Researcher: Which surface does the binder cover? The target is a protein tyrosine phosphatase from an unclassified Candidatus Omnitrophota bacterium.

Target: MIKSILIVCTGNSCRSVMAEGLLKKFLKSKGCEDIKIISAGIGTMPGMMASPNTIEVMKMEGVDVSSHRAQLVTEDMIKDVDLVLGMEPVHVATVLSMTPEAKDKTFLLLEYVYKNENDKPTNIAISDPIGKPKEVYESVFMTIKDAIERLVKRICGSQ

Starting minibinder: QELFRIQFEFFRKELKNFIKIIRTLGLSPEEAQELYEGFHRLWKPFLEFFLQFEQRLEERRRRRQ

A model of the two together, with the target as the first chain:
Amino acid sequence: MIKSILIVCTGNSCRSVMAEGLLKKFLKSKGCEDIKIISAGIGTMPGMMASPNTIEVMKMEGVDVSSHRAQLVTEDMIKDVDLVLGMEPVHVATVLSMTPEAKDKTFLLLEYVYKNENDKPTNIAISDPIGKPKEVYESVFMTIKDAIERLVKRICGSQ
Amino acid sequence: QELFRIQFEFFRKELKNFIKIIRTLGLSPEEAQELYEGFHRLWKPFLEFFLQFEQRLEERRRRRQ
Repeated sequence: MIKSILIVCTGNSCRSVMAEGLLKKFLKSKGCEDIKIISAGIGTMPGMMASPNTIEVMKMEGVDVSSHRAQLVTEDMIKDVDLVLGMEPVHVATVLSMTPEAKDKTFLLLEYVYKNENDKPTNIAISDPIGKPKEVYESVFMTIKDAIERLVKRICGSQ
Repeated sequence: QELFRIQFEFFRKELKNFIKIIRTLGLSPEEAQELYEGFHRLWKPFLEFFLQFEQRLEERRRRRQ
């Protein structure tokens, strides 16, 4: 019964943009378009574009994120969604420091999608690619893409 | 979580001041992005340290009780 998801990273220019864009695309392809997806950052400049490497890697997947504008996470955003997904422990900690009552709906993305899975990775955080070579963005993208494919299966019902 | 929360509030206050400064300097979008990336590199590890430190303190308290 998930109808709304907030995806959080630090800058809202890389990881959460990748996740939001992929999730919207894959939900549409599965006919689950009535699920609201938003993203935000714990510390960004409002209005900032997605990073060039993010735009490029997402374009290769057929997803245009060039119109994305970063926003700061607010308590209202946290309260207004059914599920909050962070990339690293600091994102989850920030959400809970802002809105303690969100504890039962706030998870790391990899924590959530690998719950009860035998192939769970040892590291359930998704590292920040900012300031690193394009290959790191591509690696982060592939990790997020796999996670979002799993997420769609969980929230769009079994196929 | 009290120490992490205080440090996060400090970070948010400094970010707000940082945005005000950028708006008064007339920086290009590229210059503003570069400055933000520098700010991000300083404050993210700072917050992570306090999160990890508080988690270790909580674990020690549980073991001693």

Modeller: Its two helices lie across the target's loop from I42 to S51, the helical stretch from P89 to M98, and a patch around T10, E88, D128 and I130. All structures and binding effects here are model predictions, not experimental findings. Each trial is compared with the reference, the best design so far, initially the starting sequence.

Researcher: What does F4T do in the binder's first helix?

Modeller: It is predicted to destabilize the complex. F4 lies against the target's V90, A93, T94 and S97, and with threonine the binder has no reliable placement. A small polar side chain probably cannot cover that largely nonpolar patch.

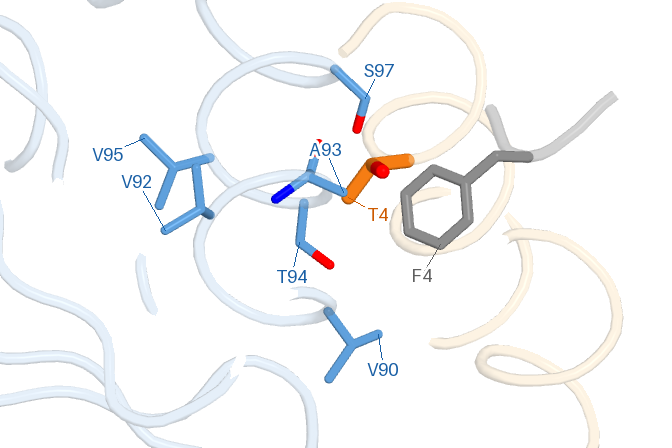
F4T overlaid on the earlier pose near target V90, A93, T94 and S97, with the old side chain gray, the new orange and target residues blue. These views use one predicted model apiece and draw its polar contacts as dashes; the text follows the consensus of the predictions, so the two can differ.

Researcher: And F11M+Y36L+K44E?

Modeller: Predicted binding is greatly reduced, and the pose becomes uncertain. In the reference, F11 touches target G43, Y36 hydrogen-bonds to G43's backbone while lying along that loop, and K44 forms salt bridges with target E88 and D128. Leucine lacks the hydroxyl and glutamate would face like charges, but their effects cannot be separated.

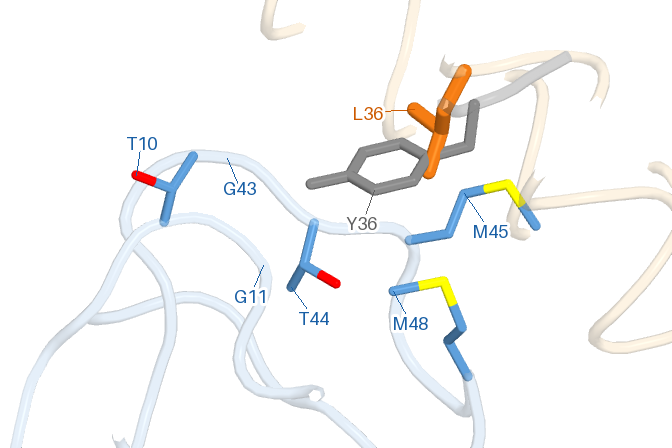
Y36L overlaid on the earlier pose beside target G43, T44, M45 and M48.

Researcher: How does R12P+E37L+L51K fare?

Modeller: It is expected to hurt badly, with no dependable pose. Before the edits, R12 hydrogen-bonds to the backbone of target V73, E37 touches target I130, and L51 covers target P89, V90 and A93. Proline may disrupt the helix, and lysine may suit that nonpolar patch poorly.

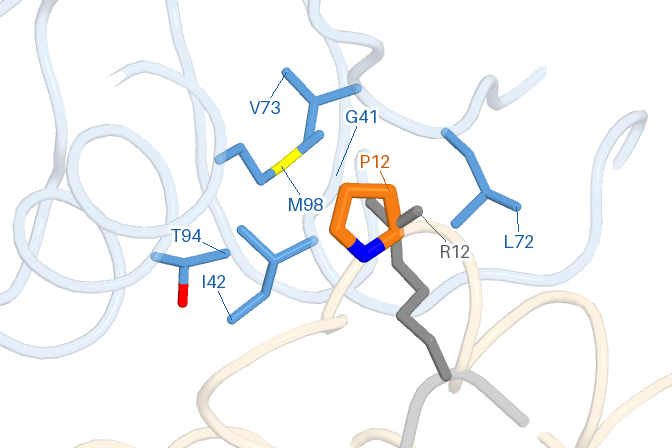
R12P overlaid on the earlier pose near target I42, V73 and M98.

Researcher: What about K44Y, in the second helix?

Modeller: This edit is predicted to stabilize the complex and enters the reference. The lysine pairs with target E88 and D128 but also sits near the positive target R15. Tyrosine hydrogen-bonds to E88 and rests against it and target V90. Keeping a polar link while adding ring contact and removing repulsion plausibly outweighs the lost salt bridges.

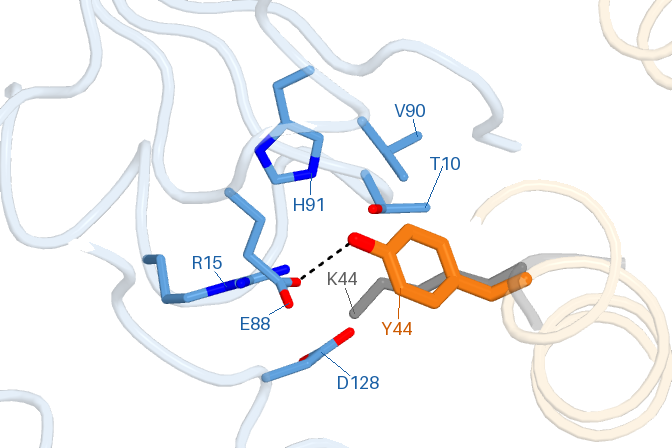
K44Y among target R15, E88, V90 and D128.

Researcher: What happens with R12V+Y44A+E48Y?

Modeller: Predicted binding drops sharply, and the binder cannot be placed with confidence. Alanine gives up Y44's ring and its bond to target E88, a likely cost. Still, R12, which only grazes the target here, and E48, beside target E88 and V90, change too.

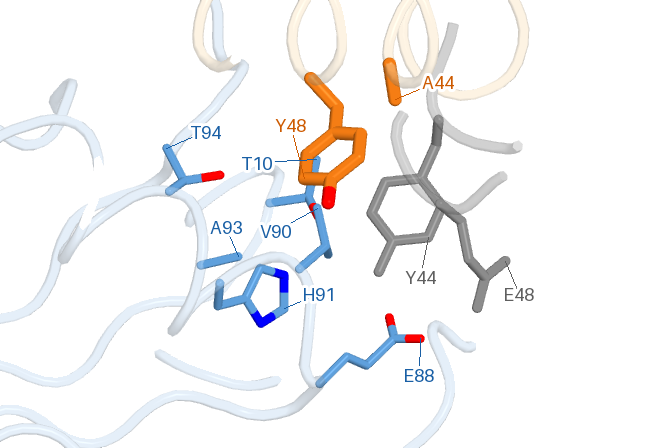
Y44A and E48Y near target E88, V90 and H91.

Researcher: And R41M?

Modeller: It is expected to help, so the reference takes it up. Arginine brushes target G131, while methionine brushes target I130, a better match for a nonpolar chain. Such light contact explains little, though elsewhere binder R12 gains a bond to the backbone of target I42, and binder L15 and H40 reach target T44 and I130 respectively.

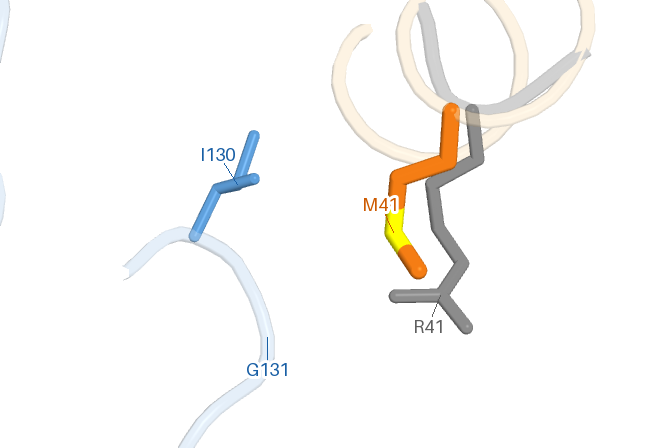
R41M beside target I130 and G131.

Researcher: What comes of Q7A+F8L+I19V?

Modeller: Predicted binding is improved, and all three edits carry forward. Position 7 has no lasting target contact either way. L8 keeps target T94 but loses the phenylalanine's reach to I42 and M98, and V19 meets target M45 as isoleucine does. The contacts don't explain the gain.

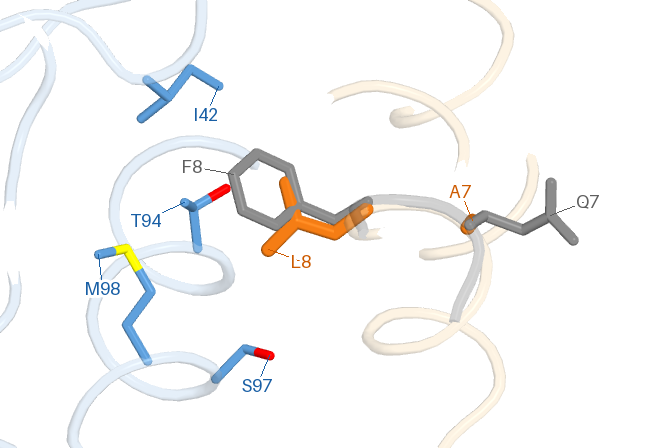
F8L and Q7A near target I42, T94, S97 and M98.

Researcher: Does Q33R change anything?

Modeller: Predicted binding is essentially unchanged, so the reference keeps glutamine. Both side chains lie against target M48. The longer arginine also reaches target P52, with no evident benefit.

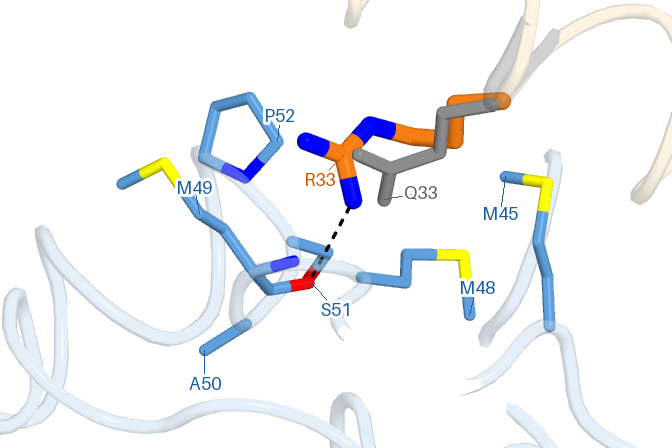
Q33R near target M48 and P52.

Researcher: And its neighbour, with A32I?

Modeller: That is predicted to destabilize the complex severely. Alanine sits snugly against target M45, whereas the larger isoleucine hardly reaches it, and binder M41 loses target I130. The branched side chain probably fails to fit and shifts the helix.

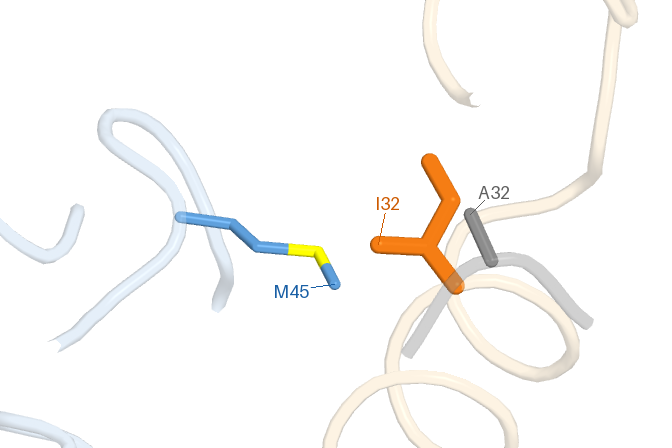
A32I beside target M45.

Researcher: How about F11V+Y44W+E48D?

Modeller: The combination is expected to hurt. V11 loses the phenylalanine's contact with target G43, and D48 only skims target V90. W44 lies against target T10, I42 and G43 instead of E88 and V90, giving up the hydrogen bond. A larger ring may not replace tyrosine, though the edits are not isolated.

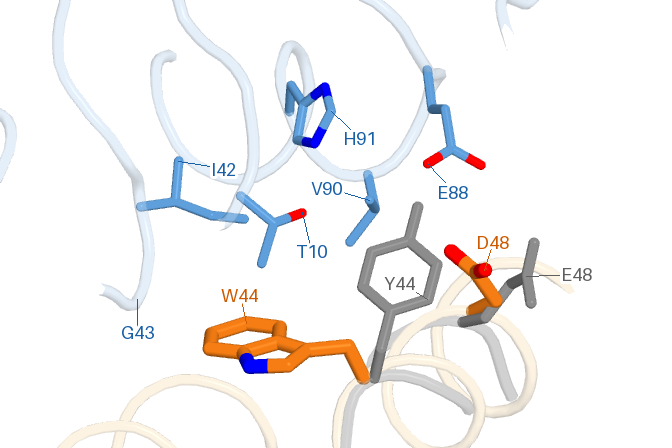
Y44W and E48D with target T10, I42, G43, E88 and V90.

Researcher: What does R23E+Y44K+F46T do?

Modeller: Predicted binding is strongly reduced. E23 loses arginine's hydrogen bond to the backbone of target P46, which an ionized glutamate cannot donate. K44 recovers the salt bridges but again sits near target R15, reversing a favorable edit. Position 46 of the binder stays clear of the target.

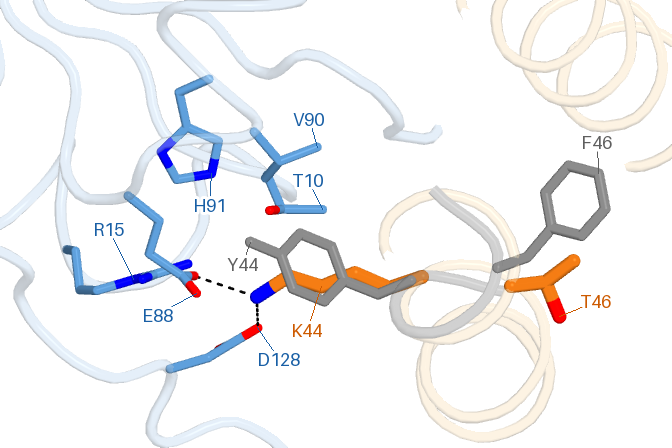
Y44K and F46T, with target R15, E88, V90 and D128.

Researcher: And R5T+R23L+E48N?

Modeller: These are predicted to destabilize the complex. T5 turns a faint contact with target S97 into a hydrogen bond, but L23 loses the bond to target P46. N48 removes a like charge near target E88 while also losing target V90. The losses apparently outweigh the gains.

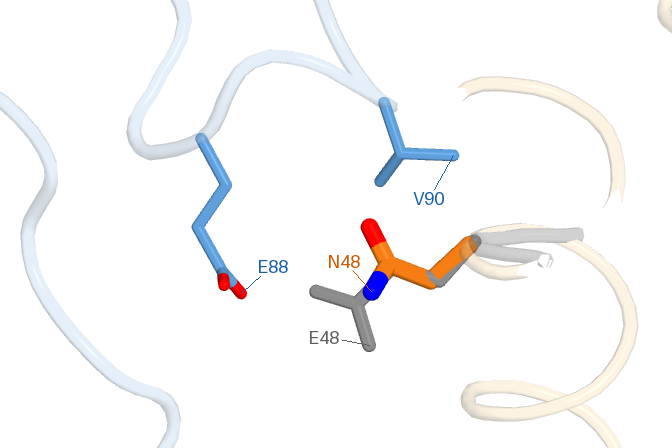
E48N near target E88 and V90.

Researcher: What about Q33R+H40V+F46V?

Modeller: Together they are expected to help, and this becomes the reference. R33 keeps target M48, adds S51 and hydrogen-bonds to the backbone of M49. V40 retains target I130 but gives up histidine's contact with T10 and bond to D128. V46 stays off the interface. Since Q33R alone makes no predicted difference, the gain presumably needs one or both valines.

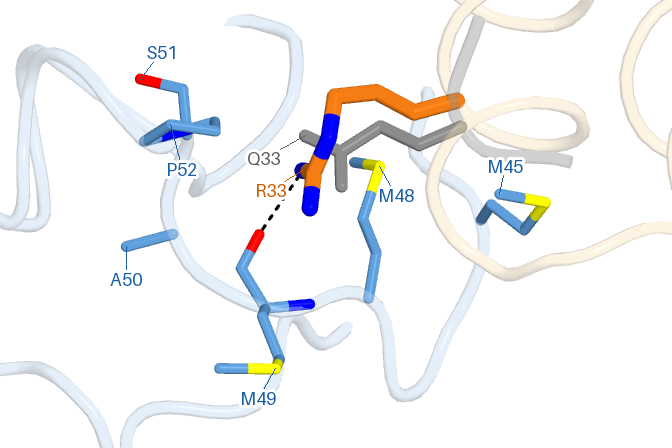
Q33R beside target M48, M49 and S51.

Researcher: And R61E, near the binder's C terminus?

Modeller: Predicted binding stays about the same, and the edit is not kept. Neither side chain makes lasting contact with the target, which likely explains why the charge reversal matters so little.

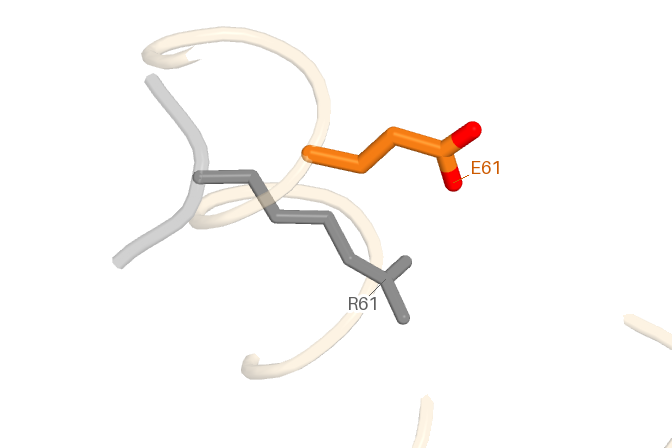
R61E, with no target residue close enough to draw.

Researcher: How does L47R do?

Modeller: It is predicted to destabilize the complex greatly. Leucine rests on target V90. Arginine instead forms a salt bridge with target E88, while binder Y44 loses its bond to E88 and bonds to target D128. The new charge pair seems a poor trade for the nonpolar contact and the tyrosine's original link.

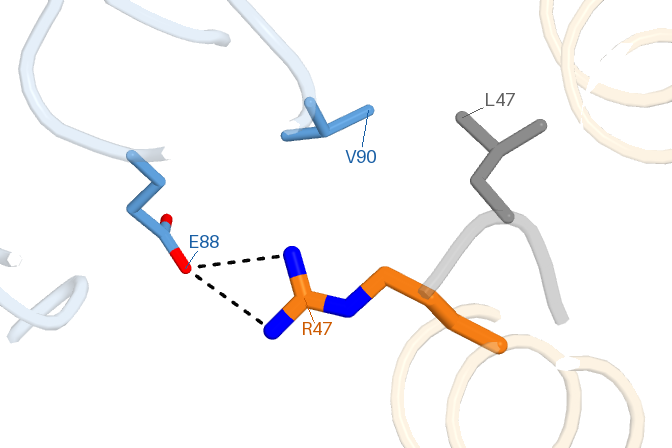
L47R with target E88 and V90.

Researcher: And R12L+L15N+Y44K?

Modeller: Predicted binding is reduced. L12 loses arginine's bond to the backbone of target I42 and its contact with M98. N15 exchanges contact with target G43 for a bond to the backbone of T44. K44 pairs with target E88 but again lies near R15, consistent with the preference for tyrosine, though all three edits could contribute.

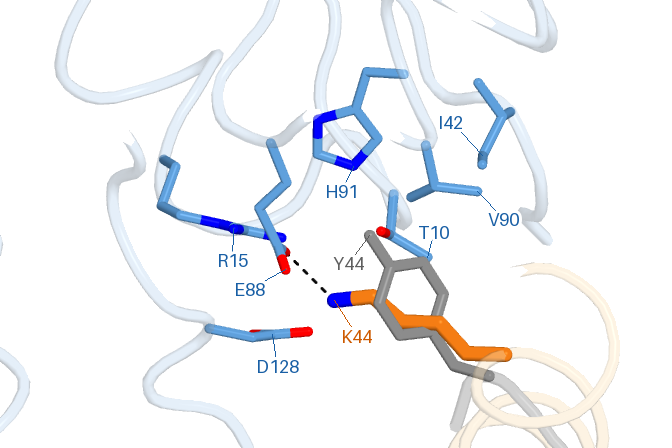
Y44K among target T10, R15, E88 and V90.

Researcher: Which design comes out best overall?

Modeller: The reference carrying Q7A+F8L+I19V+Q33R+H40V+R41M+K44Y+F46V. Its predicted binding is greatly improved over the start, and its interface is modelled with confidence.

Final design: QELFRIALEFFRKELKNFVKIIRTLGLSPEEARELYEGFVMLWYPVLEFFLQFEQRLEERRRRRQ

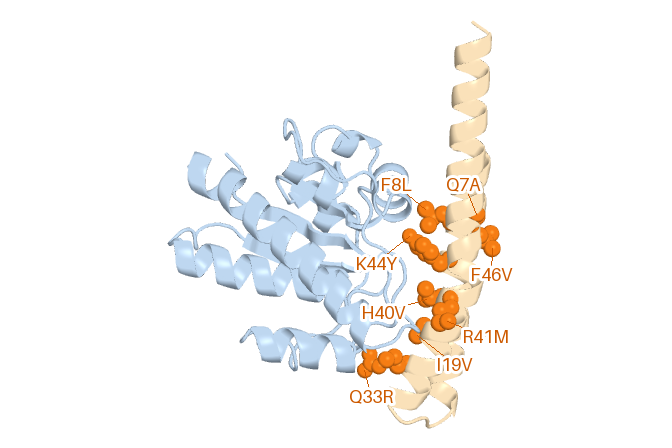
The final complex, with the target pale blue, the binder pale orange and side chains changed from the start as orange spheres.

Researcher: So what does this target want from a binder?

Modeller: The predictions favor nonpolar cover for the target's P89 to T94 stretch, supplied by binder F4, L8, L47 and L51. Beside target E88 and V90, they favor tyrosine at binder position 44, combining a ring with a hydrogen bond. Near target M45 they favor a small residue, A32, while binder V19 also touches it. Binder V40 and M41 offer nonpolar surface to target I130.

Along the target's I42 to M49 loop, the best design uses side chains that donate hydrogen bonds to the backbone: binder R12, R23, R33 and Y36. Their individual worth is less certain, since the evidence comes mostly from combined edits.

The predictions argue against shrinking binder F4 to threonine, adding bulk at position 32, and placing a positive charge at 44 or 47 to pair with target E88. On this surface, a salt bridge appears worth less than the close nonpolar fit it displaces.